# Shaping a nanobody interface for a colicin D immunity domain

The target was a colicin D immunity protein domain-containing protein from Denitrovibrio.

Target sequence: MDVFDKMLKEAIRAARDEDLPDSVLEQIKYIYDNKTKFTDISLIDELVERLEDYEPFADVGCGNESYSTADVKRAVENILSR

Starting nanobody, numbered sequentially along the chain: QVQLVESGGGSVQAGGSLRLSCAASGNIFSFKQMGWFRQAPGKEREGVAALLLHLEITYYADSVKGRFTVSLDNAKNTVYLQMNSLKPEDTALYYCAASEALDVWFPLKESSYDYWGQGTQVTVSA

The predicted pose of the binder on its target:
């Protein structure tokens, strides 16, 4: 399973189980469908990390290393701006 | 041209089990998702289960959740539908379907699929 497959799989899980907004899932699906345009793999790796540890209301997690919806959105924006 | 061939339909008592198979001829690796649909007499055809092949994600209709399981045998280019705890309401003509595109939002919708089998009858008696 390549990094883009992992990215989309984790985004689908986050949308089904953790209320990731559909608009964010649409952007991630766009990246997946156009992966040849997104050659900076380090940005894809960062998005995957944030999706793996995504909690939609994570502001300050006591004993948790988690990412909020805003953190995921910022990683997506960094990919799309390049 | 890819063809989809269903098998494993038949008659069974309520509470019984059946396993349907959908074999693809040709290049199954071009497909991104496969699904199972059913149509009871006098009703619209409905999605039952779907599998996003490379992502290994499954979807189920609420009416079959916990009773039906979809799986893939890569070596045989075959998708299975394991149907347990069958009810008379499960009586229908069952279709296998496939698509070369992913529909992550509506994987149980007919419009998401381009290739269809001929169907196999499942009859569940009380």

All structures and effects on binding were predicted by computer rather than measured.

## Hydrophobic residues of CDR2 and CDR3

The first candidate combined Y59W in the binder's CDR2 with L102F in CDR3, and its predicted affinity was lower than that of the starting design, which remained the reference. Tyr59 had rested against target Arg16, whereas tryptophan only grazed Arg16 and Ile12. Phe102 kept leucine's contact with target Tyr32 and added Leu8 and Lys29. The looser fit at position 59 may have outweighed that wider reach.

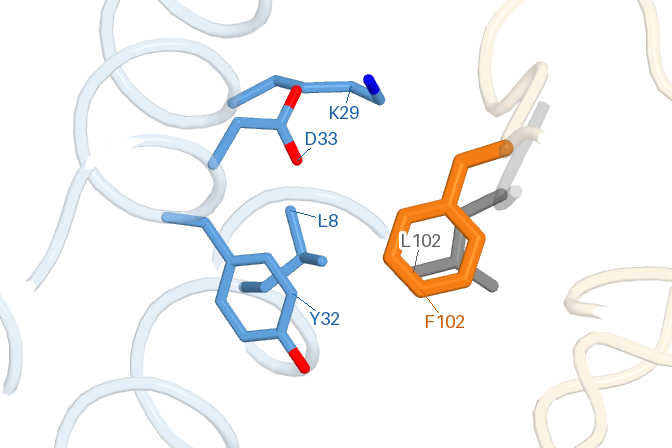
L102F is shown near target Leu8, Lys29 and Tyr32, with the old side chain gray, the new one orange and target residues blue. Dashes in these pictures mark polar contacts in a single prediction; a bond that most other predictions lack is treated as absent in the text.

With L55E in CDR2 and V104S in CDR3, predicted binding was greatly reduced. Leu55 had touched target Asp5 and Leu8 and hydrogen-bonded through its backbone to Lys9, while Val104 lay against target Ile12 and Lys29. The candidate could not be placed reliably, plausibly because polar side chains are poor covers for leucine and isoleucine.

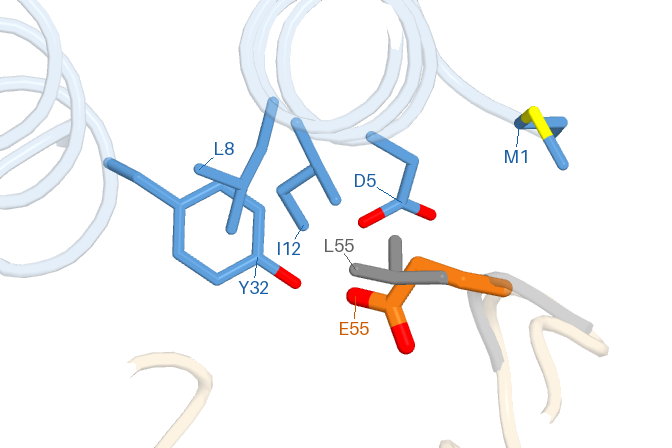
L55E is overlaid on the reference pose near target Asp5, Leu8 and Ile12.

The edits L52N, L55V and L102G were together computed to be strongly unfavorable. In the reference, Leu52 of CDR2 had brushed target Ile12, Leu55 had met Asp5 and Leu8, and Leu102 had met Tyr32. No dependable complex emerged, and replacing all three leucines may have removed too much nonpolar surface.

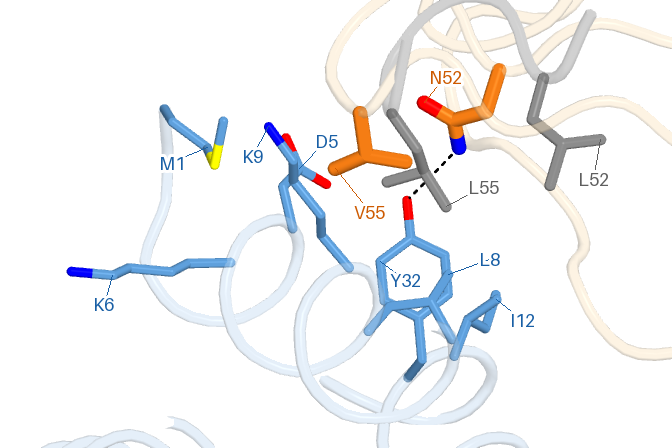
L55V and L52N appear with target Asp5, Leu8, Lys9 and Ile12.

Pairing L52E with Y59K gave a much lower predicted affinity. Charges replaced a leucine near target Ile12 and a ring against target Arg16, and the binding geometry became uncertain. Glutamate is costly to shield from water and lysine could repel arginine, so either edit might have contributed.

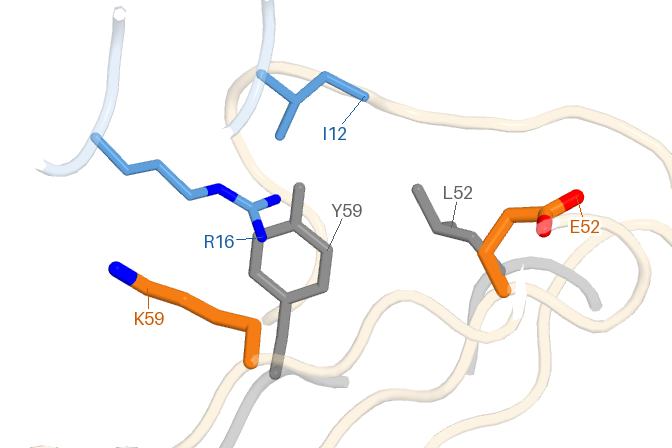
Y59K and L52E are drawn beside target Ile12 and Arg16.

A candidate carrying L55V and I57T, both in CDR2, was expected to be a stronger binder and became the reference. Val55 sat against target Leu8 and Lys9, giving up leucine's Asp5 contact and backbone hydrogen bond. Thr57 kept target Ile12 but released Lys9, and binder Glu56 now reached target Met1. The smaller side chains may have let the loop settle differently against the helix, although their separate effects were unknown.

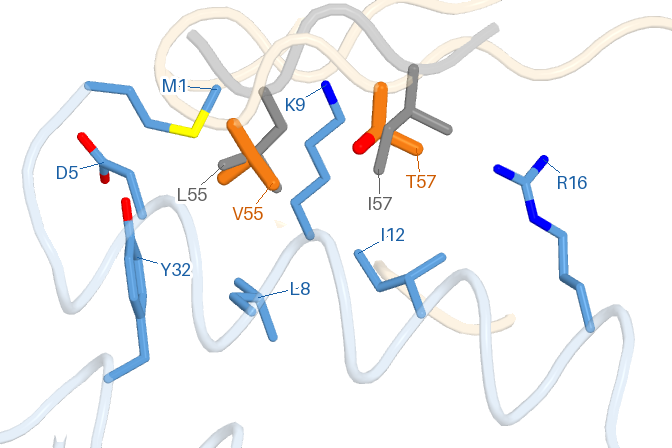
L55V and I57T are shown with target Met1, Leu8, Lys9 and Ile12.

## CDR2 along target Ile12 and Arg16

Y59P alone sharply reduced predicted binding. Tyr59 had only skimmed target Ile12 and Arg16 in this reference, and proline made no lasting contact. Binder Val55 gained target Asp5, but Thr57 lost Ile12 and the Thr58 backbone lost its hydrogen bond to Arg16. Proline restricts the backbone and lacks an amide hydrogen, so it probably disturbed its neighbors.

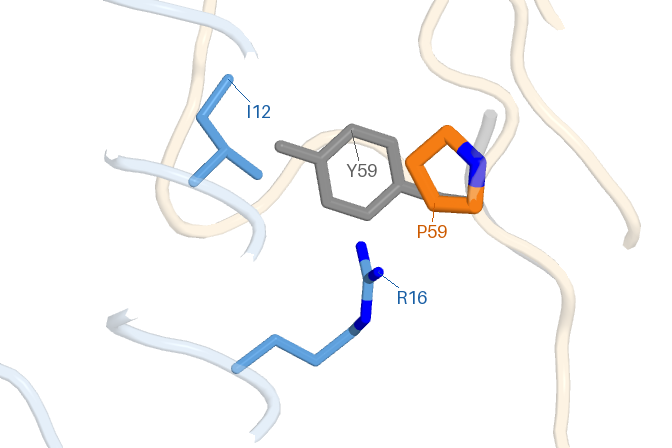
Y59P is seen with target Ile12 and Arg16.

After H54A and T57W in CDR2, predicted binding was essentially unchanged, and neither edit was kept. Alanine, like histidine, made only glancing contacts around target Met1 and Asp5. Trp57 extended from target Ile12 to Lys9, Arg13 and Arg16 and hydrogen-bonded to the Lys9 backbone, while binder Val55 gained Asp5. The contacts did not explain why this broader footprint brought no benefit.

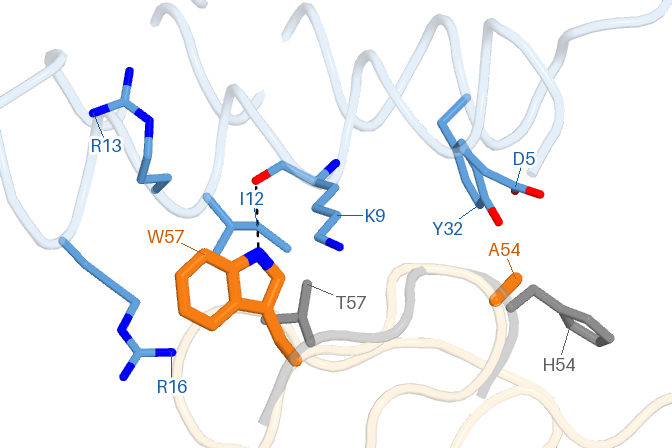
T57W and H54A appear among target Asp5, Lys9, Ile12, Arg13 and Arg16.

## The loops against the target helices

V104I in CDR3 raised predicted affinity, joining Val55 and Thr57 in the reference. Valine had contacted target Leu8, Ile12 and Lys29, and isoleucine kept these while reaching Leu25. Next door, binder Trp105 exchanged target Lys29 for Asp22. The extra carbon probably filled hydrophobic space between the helices while preserving valine's branching close to the backbone.

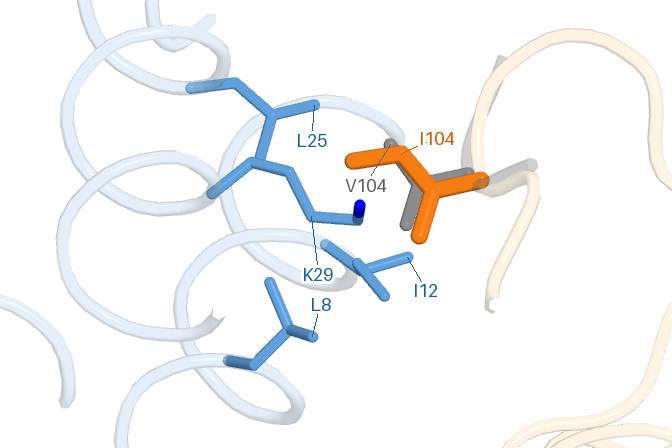
V104I is shown among target Leu8, Ile12, Leu25 and Lys29.

The candidate with Y59F and L102V had about the same predicted affinity, so the reference stood. Phe59 lay against target Arg16 as tyrosine had, suggesting that the hydroxyl was dispensable. Val102 preserved the backbone hydrogen bond to target Lys29, while its packing shifted from Tyr32 to Lys29.

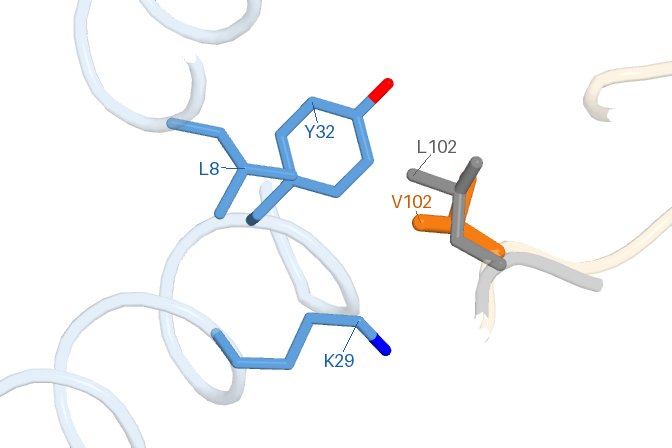
L102V is drawn with target Leu8, Lys29 and Tyr32.

Combining T57F, L102I and I104Y was computed to be highly unfavorable. The old residues had covered target Leu8, Ile12, Leu25, Lys29 and Tyr32, and the new ones had no trustworthy placement. Tyrosine may have been too bulky for the space Ile104 occupied, though the other edits could also have mattered.

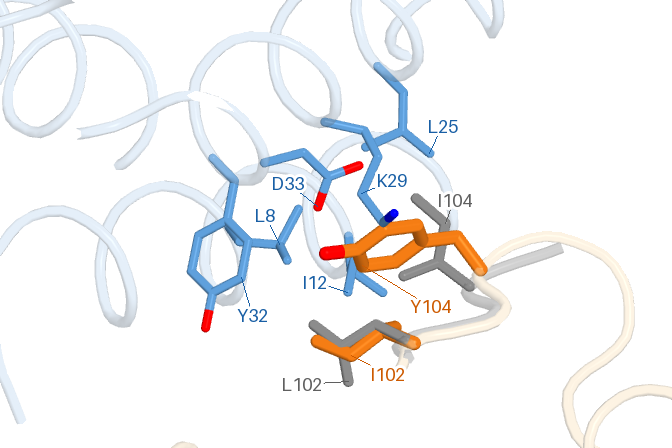
I104Y and L102I are overlaid on the reference pose near target Leu8, Ile12, Leu25, Lys29 and Tyr32.

Y59R was expected to make a weaker binder. Arginine found no stable partner where the ring had met target Arg16, perhaps because the positive charges repelled. Binder Thr57 also lost Ile12, Thr58 its bond to Arg16, and Leu102 its contact with Tyr32. New contacts from Val55 to target Asp5, and from Leu102 and Trp105 to target Lys29, apparently did not compensate.

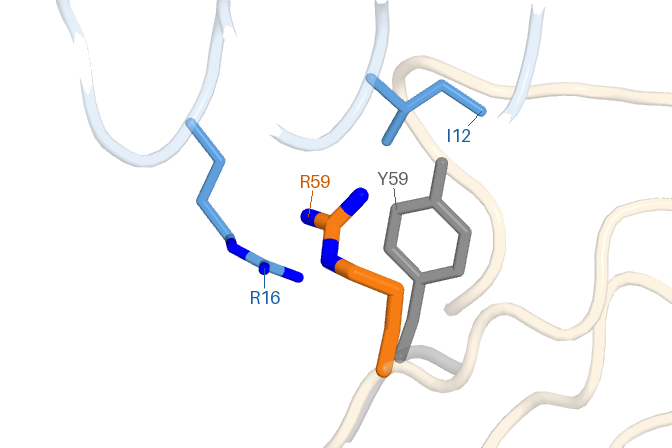
Y59R appears beside target Ile12 and Arg16.

When V55L, I104Y and W105L were introduced together, predicted affinity was far lower. Val55 had touched target Leu8, Lys9 and Tyr32, Ile104 had sat between the helices, and Trp105 had spanned target Asp22, Leu25 and Glu26. No reliable arrangement replaced these contacts. Tyr104 was again a possible cause, but so was the loss of tryptophan's broad ring.

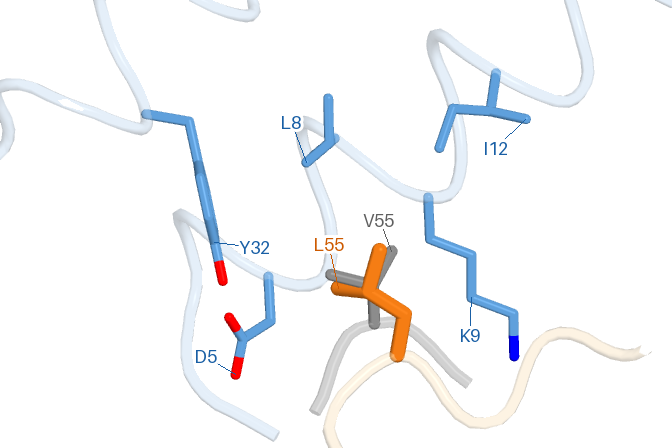
V55L is shown with target Asp5, Leu8, Lys9 and Tyr32.

## Backbone contacts and the surrounding loop residues

T58D in CDR2 left predicted binding about the same and was not retained. Both residues hydrogen-bonded to target Arg16 through the backbone, which may explain why the side chain mattered little.

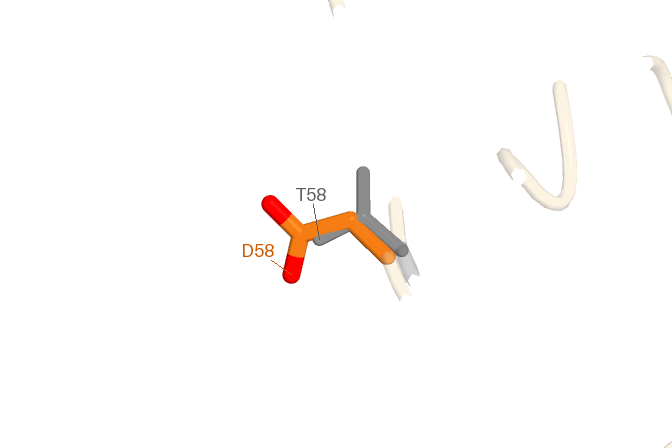
T58D is shown with no target residue close enough to draw.

The edits H54I, E56V and L102G severely reduced predicted binding. His54 had been only lightly engaged, but Glu56 had touched target Met1 and formed a salt bridge with Lys9, and Leu102 had met target Lys29 and Tyr32. The candidate's position on the target was unresolved. Losing the charge pair or loosening CDR3 with glycine were both plausible causes.

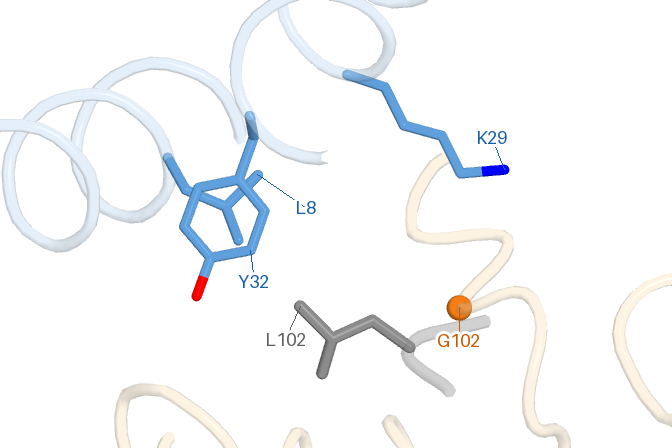
L102G is seen near target Leu8, Lys29 and Tyr32.

F29L in CDR1 was computed to be roughly neutral, and the reference was kept. Neither phenylalanine nor leucine held a consistent contact with the target, as would fit a position outside the interface.

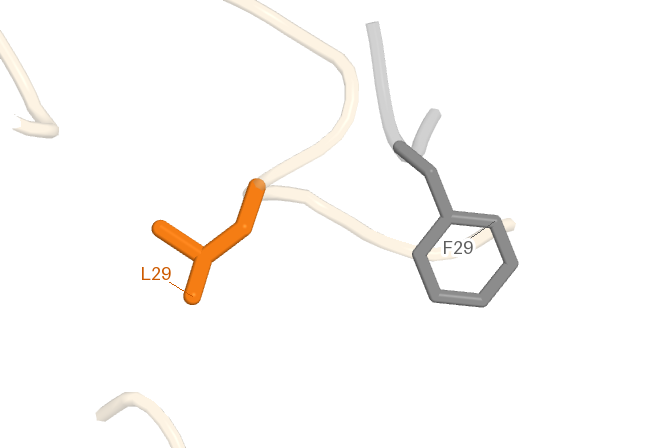
F29L is shown with the old binder overlaid on the new pose and no target residue near enough to draw.

## The residues facing target Arg16 and Lys29

With T58D, Y59F and L102V combined, predicted binding improved, and all three entered the reference. Asp58 kept the backbone bond to target Arg16, and Phe59 kept the ring contact. Val102 retained leucine's backbone bond to target Lys29 and its contact with Tyr32, and also nestled against Lys29. That packing may have helped, but the contacts did not fully explain why edits that had been neutral in separate candidates were favorable together.

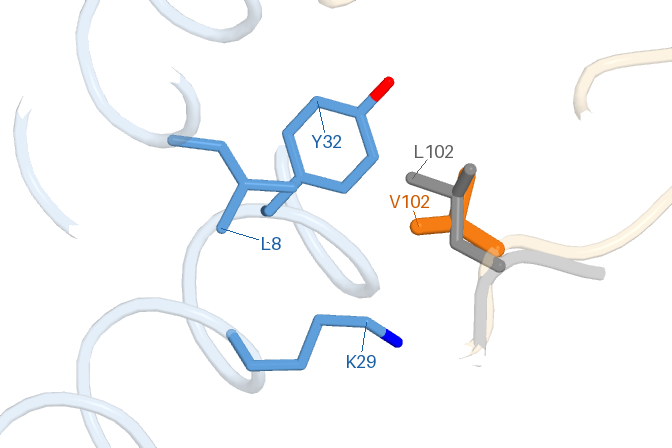
L102V appears with target Leu8, Lys29 and Tyr32.

A candidate bearing D58P and I104L was expected to be a far weaker binder. Asp58 had bonded to target Arg16, and Ile104 had fitted among target Leu8, Ile12, Leu25 and Lys29, but the edited binder could not be positioned with confidence. Proline may have distorted CDR2, or leucine's different branching may have fitted poorly.

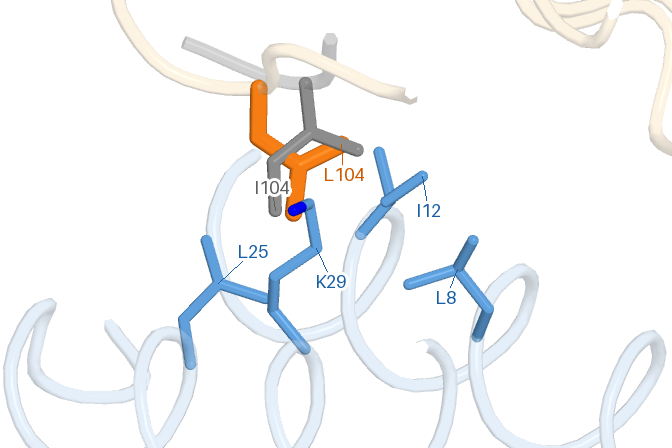
I104L is drawn among target Leu8, Ile12, Leu25 and Lys29.

For T57E with I104M, predicted affinity was lower. Glu57 kept target Ile12 and added salt bridges to Lys9 and Arg16, while binder Glu56 gained a backbone bond to Lys9. Met104 touched the same residues as isoleucine, and Trp105 traded target Asp22 for Lys29. The contacts alone did not account for the decline, which might reflect the cost of desolvating glutamate or immobilizing flexible side chains.

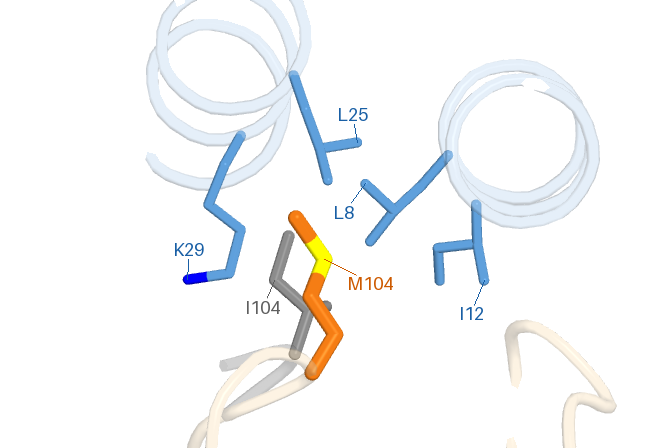
I104M is shown with target Leu8, Ile12, Leu25 and Lys29.

## The interface as a whole

The best design carried L55V, I57T, T58D, Y59F, L102V and V104I. Its predicted affinity was much higher than that of the starting nanobody, and its interface was modelled with confidence.

Final sequence: QVQLVESGGGSVQAGGSLRLSCAASGNIFSFKQMGWFRQAPGKEREGVAALLLHVETDFYADSVKGRFTVSLDNAKNTVYLQMNSLKPEDTALYYCAASEAVDIWFPLKESSYDYWGQGTQVTVSA

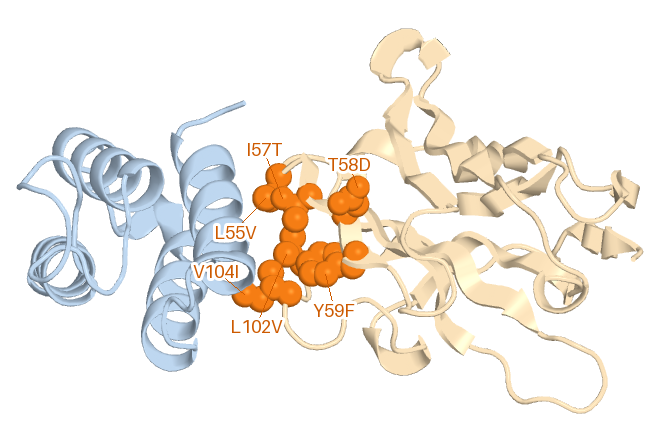
The final complex is shown with the target pale blue, the binder pale orange and side chains that differ from the start as orange spheres.

The predictions favored a compact hydrophobic fit across the target's helices. In CDR3, this meant isoleucine at 104 among target Leu8, Ile12, Leu25 and Lys29, the only gain traced to a single edit. Beside it, the broad ring of Trp105 covered target Asp22, Leu25 and Glu26, while an aliphatic residue at 102 met Tyr32 and bonded through its backbone to Lys29.

In CDR2, the favored combination placed a small valine at 55 against target Leu8, Lys9 and Tyr32, glutamate at 56 by Met1, and threonine at 57 on Ile12, although tryptophan was tolerated there alongside H54A. Target Arg16 was best served by a backbone hydrogen bond from position 58 and a phenylalanine or tyrosine ring at 59.

The predictions disfavored proline or arginine at 59. On the less certain evidence of combined edits, they also disfavored polar replacements at 52, 55 and 104, proline at 58, glycine at 102, and tyrosine, leucine or methionine at 104. Added bulk or salt bridges did not reliably raise predicted affinity, and the computed gains came from modest changes in side chain size and shape.